Interviewer: This site on a Streptomyces phosphatase mixes positively charged arginines with aromatic and aliphatic side chains, spread over helices and loops. How does a nanobody cover the greasy parts while accommodating the charges?

The target sequence is: MEHRTGDLFTADDVDALAHGCNCAGAMGRGIAVEFRRRWPDMYREYRARCLDGRLTEGGLFPWRAPDGLMVYNLGTQAHWRTPATLAAVTSAVGTMLEHAHQHGVRRIALPKIAAGHGGLAWPDVESAIDGITRPDGVRLIVYTLGES

The starting nanobody is: EVQLVESGGGLVQPGGSLRLSCAASGRGFSAFVLAWYRQAPGKGRELVAGILPNGRAFYADSVKGRFTISRDNAKNTLYLQMNSLRPEDTAVYYCVAEDFRDDDDDDDDDGIIAYWGQGTLVTVSS

Folding the sequences together gives this model.
């Protein structure tokens, strides 16, 4: 995995952004707030998929912005009060990598998913993601905000 | 704009069963994520079980296989069937209706709107 310091939303050399989501329909904490603010149509569809069962733990909701940017919503938690699991992360990221390969998405920027509010230690998450067989031509770039 | 009233708590021996009910007044449950939380003496509130509008349930690890959450949207009622009760299940149990509002006028950190019942006491003791 490539690592960068900076604001994920300023990346201009990626085809997609990804982030972790609960499957109960809220983007109310952390970086998810900015995803909801930027793409209200995506949020409305994400919420509908949570509430009718189309997005569950380990699942994926891919959404294409009007400008062509892909957004991957990774179902890492059952509810905003339950922790993420490595199984859900591995399943959701694996599905994303296959989707990206099939749709010509080459470079995906993401934060340290499932850490923080998701309750997992980032080294464990990173190790699990690194263990997934990545399709040729798909790269993950992890963004971390600076120390400031 | 919704009021929740729990019932069904009481004293029960270890290994026993209770069924909690939560009735809504004012407004129906059909769009909410519904949940049971509990608070043991000297501890914080913790999620016990939740159920989405489509009926998909999720549980805390400590109650999986012993508790079953269900909802009846026609009756505006949430249930928790508690089997194989243990002394550590002793707590005040709260019915909660949860929603996320996409506006910024009344929540300070995450936009979650939660309506809480008054609670019903469950005591598991010999």
């Amino acid at each position: 995995m490539e690592h960068r310091t900076g604001d994920l939303f300023t990346a201009d050399d990626v085809d997609a952004l990804a982030h972790g989501c609960n499957c109960a329909g809220a983007m109310g904490r952390g970086i998810a707030v900015e995803f909801r603010r930027r793409w209200p149509d995506m949020y409305r569809e994400y919420r509908a998929r949570c509430l009718d069962g189309r997005l569950t733990e380990g699942g994926l909701f891919p959404w294409r912005a009007p400008d062509g940017l892909m957004v991957y919503n990774l179902g890492t938690q059952a509810h905003w009060r339950t922790p993420a699991t490595l199984a859900a992360v591995t399943s959701a990221v694996g599905t994303m990598l296959e989707h990206a390969h099939q749709h010509g998405v080459r470079r995906i920027a993401l934060p340290k998913i499932a850490a923080g509010h998701g309750g997992l230690a980032w080294p464990d998450v990173e190790s699990a993601i690194d263990g997934i067989t990545r399709p040729d031509g798909v790269r993950l770039i992890v963004y971390t905000l600076g120390e400031s | 704009e919704v009021q929740l009233v729990e019932s069904g708590g009481g004293l029960v021996q270890p290994g026993g069963s209770l069924r909690l009910s939560c009735a809504a007044s004012g407004r129906g449950f059909s769009a909410f994520v519904l949940a049971w939380y509990r608070q043991a003496p000297g501890k914080g509130r913790e999620l016990v079980a939740g159920i989405l509008p489509n009926g998909r349930a999720f549980y805390a690890d400590s109650v999986k296989g012993r508790f079953t959450i269900s909802r009846d949207n026609a009756k505006n009622t949430l249930y928790l069937q508690m089997n194989s009760l243990r002394p550590e299940d002793t707590a005040v149990y709260y019915c909660v209706a949860e929603d996320f509002r996409d506006d910024d006028d009344d929540d300070d950190d995450d936009g979650i709107i939660a309506y809480w019942g008054q609670g019903t006491l469950v005591t598991v003791s010999s």

Designer: We can take it swap by swap, comparing each variant with the running best. Every structure and outcome here is a computational prediction about the interface, not a measurement. Residues are numbered sequentially along each chain, not by an antibody scheme.

Interviewer: Take P53F+I112V. The binder's P53, in CDR2, rests on target L51, and its I112, in CDR3, lies against target W80. What happens?

Designer: Predicted affinity falls sharply, and the nanobody has no reliable placement. Losing proline's rigidity or adding a bulky ring may disturb CDR2, but the two swaps aren't separated here.

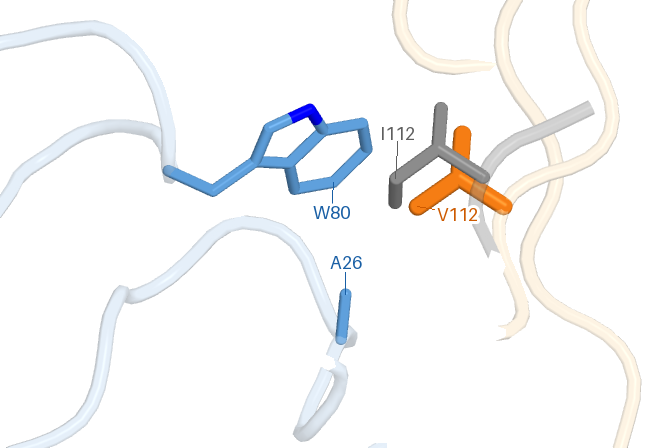
The I112V swap near target A26 and W80, with the old side chain gray, the new one orange and target residues blue. Only one of the repeated predictions is pictured each time, with dashes for its possible hydrogen bonds; the text counts only contacts that most of the models share.

Interviewer: What about D110E+I112A, both in CDR3? D110 touches target G28 and R29, and I112 meets target W80.

Designer: The pair is predicted to weaken binding. E110 only grazes its neighbors, A112 makes no lasting contact, and binder F100 shifts from target R36 and Y43 toward W80. Alanine may be too short to cover the tryptophan, though either swap could contribute.

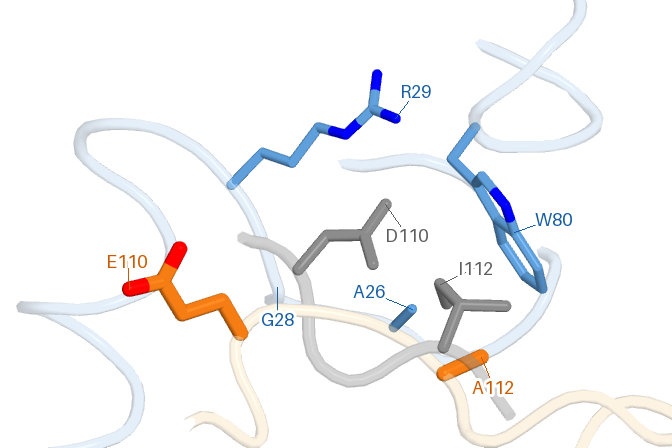
D110E+I112A with target A26, G28, R29 and W80.

Interviewer: In L52A+F100R, the CDR2 leucine only brushes target C23, A24, C50 and L51, while the CDR3 phenylalanine nestles among target A26, M27, G28, R36 and Y43. How does it fare?

Designer: It is predicted to be very harmful, leaving no dependable bound arrangement. An arginine near target R36 and R47 could be repelled, although the smaller side chain at binder position 52 may matter too.

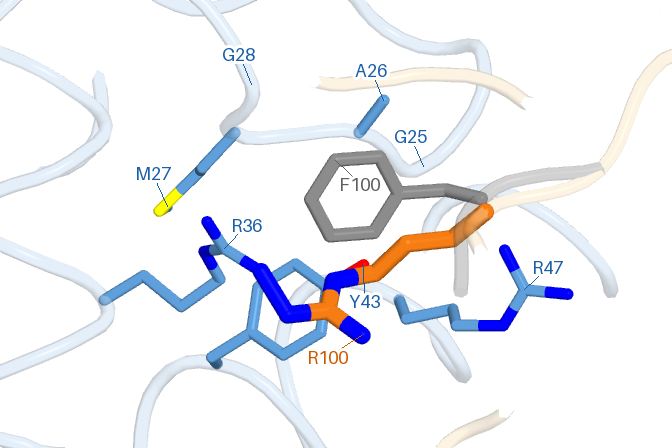
F100R among target A26, M27, G28, R36, Y43 and R47.

Interviewer: And F58Y+E98D? F58 in CDR2 sits against target A78 and H79. E98 in CDR3 hydrogen-bonds to that histidine and leans on target W80.

Designer: Predicted affinity drops steeply, with no trustworthy pose to inspect. Both swaps are conservative, but both alter partners of target H79, which suggests that the geometry there is exacting.

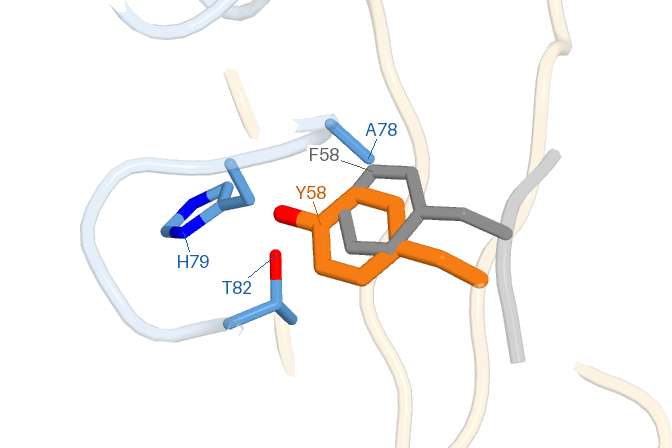
F58Y beside target A78, H79 and T82.

Interviewer: R101T replaces a CDR3 arginine that has no stable contact with the target. What follows?

Designer: It is predicted to be harmless, with no real gain, so the starting design remains the running best. Threonine just skims target Y43, and this side chain probably contributes little.

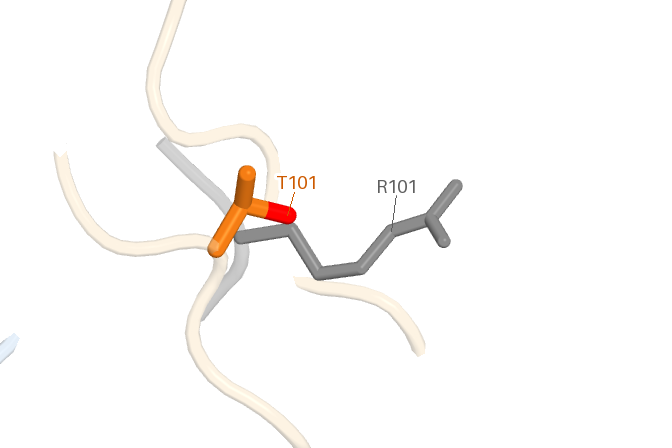
The R101T swap, with no target residue close enough to be drawn.

Interviewer: What does F58Y do alone, where the phenylalanine meets target A78 and H79?

Designer: It is predicted to weaken binding. Tyrosine touches and hydrogen-bonds to target H79, while binder E98 loses its own bond to that histidine. The hydroxyl may displace a better partner. The loss is milder than with F58Y+E98D, implying that shortening E98 adds harm in that pair.

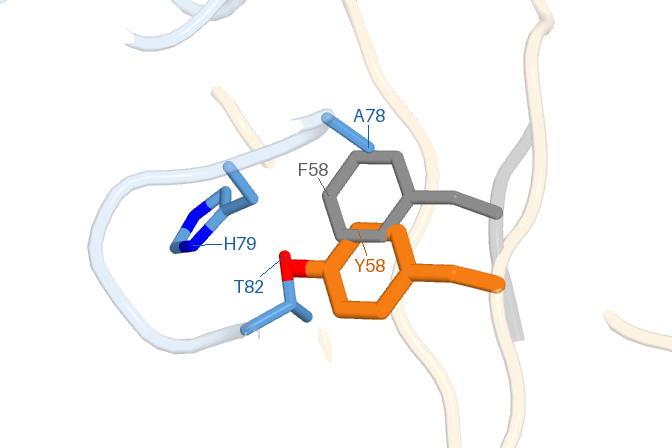
The single swap F58Y with target A78, H79 and T82.

Interviewer: R56E reverses a charge in CDR2. The arginine hydrogen-bonds to the backbone of target C23 and C50 and lies along target T56. What is the result?

Designer: Predicted affinity falls. Glutamate still reaches target T56, but it cannot donate hydrogen bonds to backbone carbonyls, which probably explains part of the loss. Binder N54 also slips off target L51 and D52, and binder F58 leaves target A78.

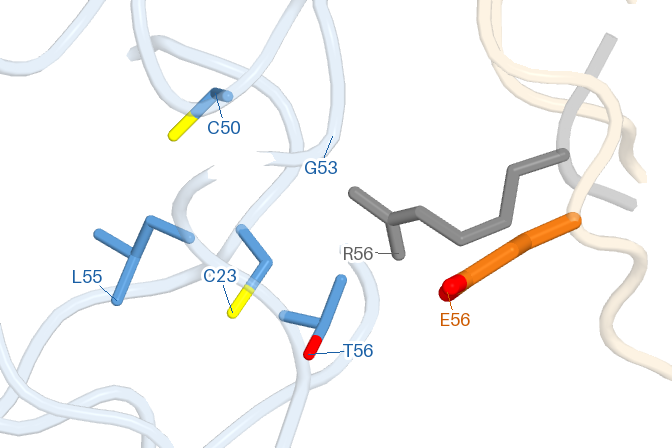
R56E near target C23, C50, G53, L55 and T56.

Interviewer: Consider D102Y+I112A in CDR3. D102 forms a salt bridge with target R36, and I112 covers target W80.

Designer: Predicted affinity is about unchanged, so neither swap is kept. Tyrosine spreads over target M27, G28, R36 and Y43, hydrogen-bonding to the backbone of the first two, while A112 loses touch with the target. The ring's new contacts may offset those given up.

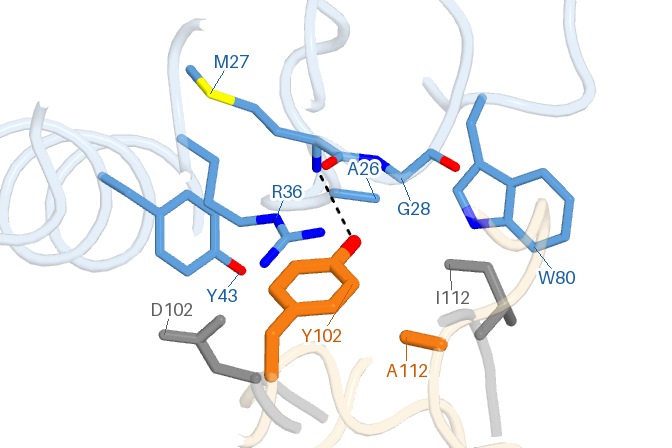
D102Y+I112A with target M27, G28, R36, Y43 and W80.

Interviewer: How about F100V+R101T? The binder's F100 occupies the patch around target A26, G28, R36 and Y43, and its R101 has no regular partner.

Designer: This variant is predicted to strengthen binding and becomes the running best. Valine settles against target R47, L51 and W80, and its backbone hydrogen-bonds to R47, which loses its salt bridge with binder D99. Framework L47 now meets target R81, while binder T101 hardly touches anything. Since R101T alone changes little, the valine is the likelier cause, perhaps because it lets the loop reseat.

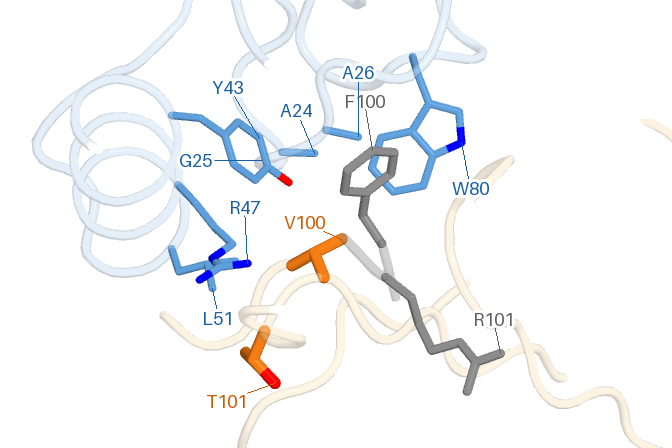
F100V+R101T near target A26, Y43, R47, L51 and W80.

Interviewer: On that background, A114E changes a CDR3 alanine with no persistent target contact. What does it do?

Designer: Predicted affinity rises, and the swap is carried forward. E114 forms a salt bridge with target R81, and binder E98 gains one with the same arginine. The longer, acidic side chain seems to reach a charge that alanine cannot use.

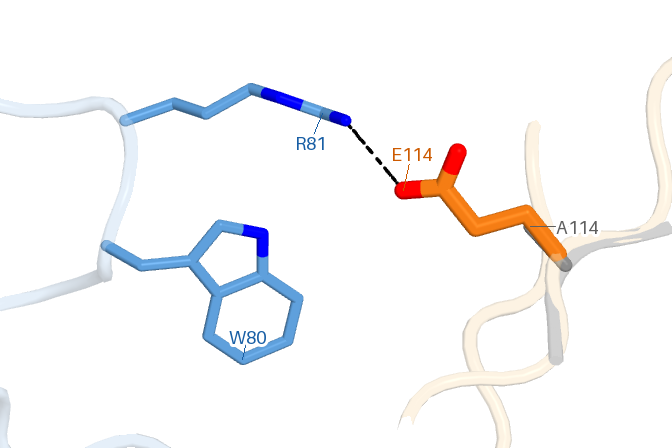
A114E beside target W80 and R81.

Interviewer: And E98Y? That binder glutamate now engages target H79, W80 and R81.

Designer: It is predicted to weaken binding greatly, and no convincing complex emerges. Tyrosine removes the negative charge and adds bulk. Together with the aspartate result, this suggests that the position needs glutamate's reach as well as its charge.

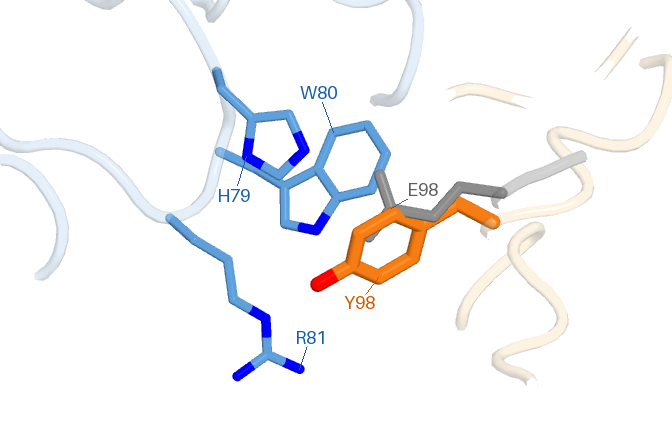
E98Y with target H79, W80 and R81.

Interviewer: What of the combination R56E+E98Y? In the running best, R56 bonds to the backbone of target C23 and touches target T56, while E98 has those same three partners.

Designer: The combination is predicted to be severely harmful, again without a credible pose. E98Y alone is enough for that, so the share due to R56E can't be judged.

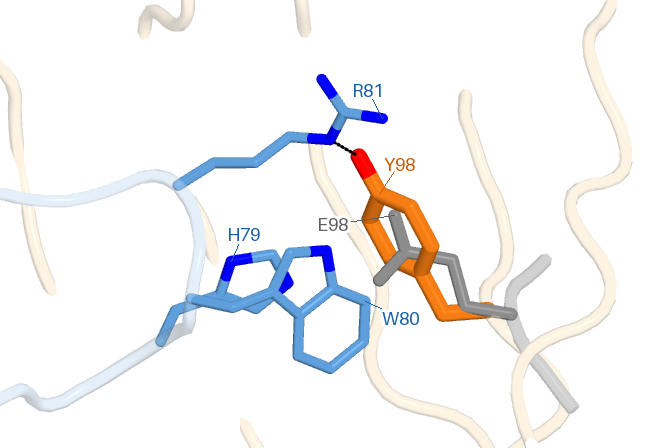
The E98Y swap of R56E+E98Y, near target H79, W80 and R81.

Interviewer: D110G removes a CDR3 side chain that rests against target G28. How does that compare?

Designer: Predicted affinity holds level, and the running best stands. The glycine backbone hydrogen-bonds to target R36, possibly making up for the missing side chain.

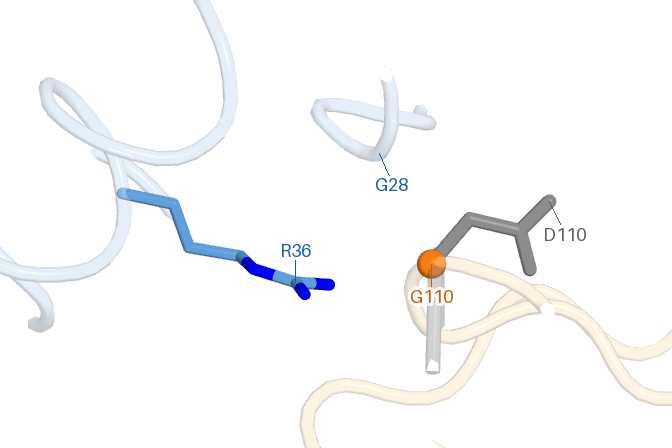
D110G beside target G28 and R36.

Interviewer: In F58I+G111E, the binder's F58 contacts target A78, H79 and T82, and G111 in CDR3 only grazes target R36. What is the outcome?

Designer: The pair is predicted to be harmful. Isoleucine keeps target A78 and H79 but misses T82, and the glutamate finds no steady partner. A flat ring may fit that surface better, or the loop may need glycine's flexibility. This variant can't distinguish the two.

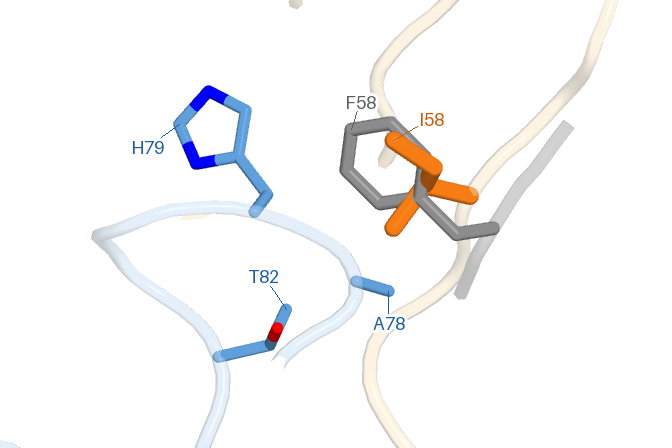
F58I with target A78, H79 and T82.

Interviewer: What about L52I+T101R? Binder L52 touches target A24, and the backbone of binder T101 hydrogen-bonds to target Y43.

Designer: Together they are predicted to be harmless but no better, so they aren't adopted. Isoleucine only brushes target C50 and L51. Arginine preserves the bond to target Y43, plausibly because a backbone interaction can tolerate different side chains.

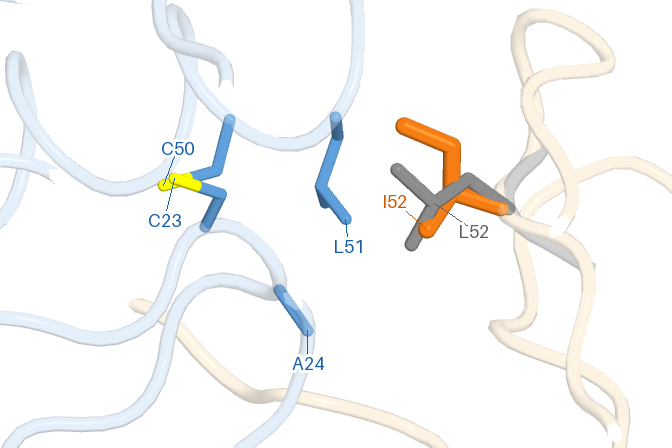
L52I near target C23, A24, C50 and L51.

Interviewer: And V33I+I112V? V33 in CDR1 lightly touches target A24, L51 and H79, while binder I112 lies on target A26 and W80.

Designer: The pair is predicted to be helpful and joins the running best. I33 presses against target A24, L51 and W80, and V112 retains W80, unlike the alanine in earlier variants. The extra carbon at binder position 33 probably fills a hydrophobic gap, but neither swap appears alone, so the credit stays shared. V112 being acceptable here also points to P53F as the likelier trouble in P53F+I112V, though the backgrounds differ.

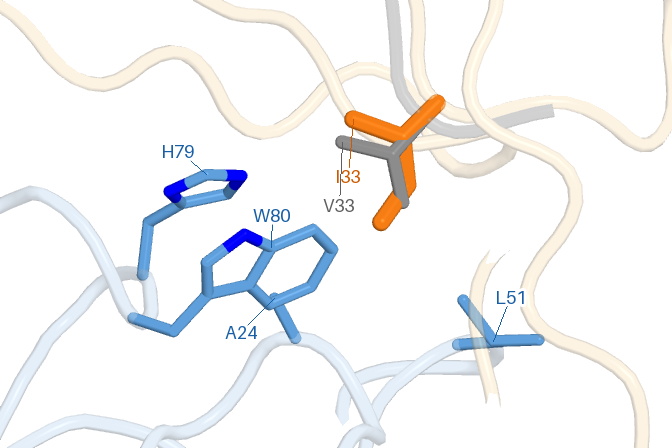
V33I among target A24, L51, H79 and W80.

Interviewer: Where does that leave the design?

Designer: The overall best carries V33I+F100V+R101T+I112V+A114E. It is predicted to bind far more strongly than the start, and its interface is modelled with confidence.

Its sequence is: EVQLVESGGGLVQPGGSLRLSCAASGRGFSAFILAWYRQAPGKGRELVAGILPNGRAFYADSVKGRFTISRDNAKNTLYLQMNSLRPEDTAVYYCVAEDVTDDDDDDDDDGVIEYWGQGTLVTVSS

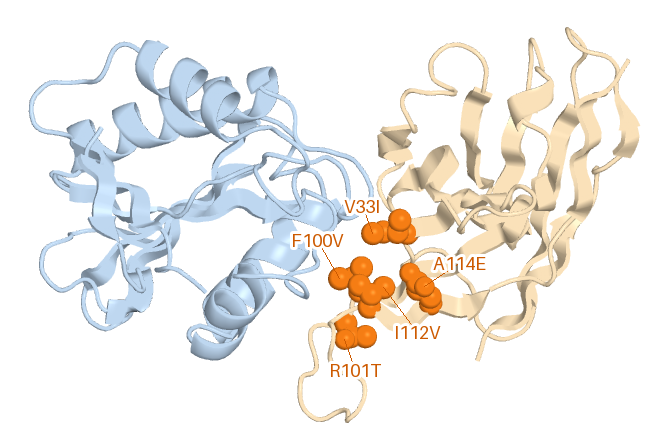
The whole final complex, with the target pale blue, the binder pale orange and the side chains that differ from the start as orange spheres.

Interviewer: So what does this target want from a binder?

Designer: The predictions favor compact hydrophobic side chains around target L51 and W80. Binder I33 touches both, V100 and V112 meet the tryptophan, and P53 rests on the leucine. They also favor well-placed glutamates, with binder E98 hydrogen-bonding to target H79 and binder E114 pairing with target R81, which framework Y37 and L47 also contact.

In CDR2, they favor phenylalanine at 58 against target A78 and H79, and arginine over glutamate at 56. That arginine's backbone bonds are absent from the final model, so the reason for the preference is uncertain. Binder positions 101 and 110 look more tolerant.

The predictions argue against shortening binder E98 or making it aromatic, and against adding a hydroxyl at 58. Phenylalanine at 53 and arginine at 100 are suspect too, though each appears only in a pair. Even on this arginine-rich surface, added negative charge is predicted to help only where it reaches a positive partner.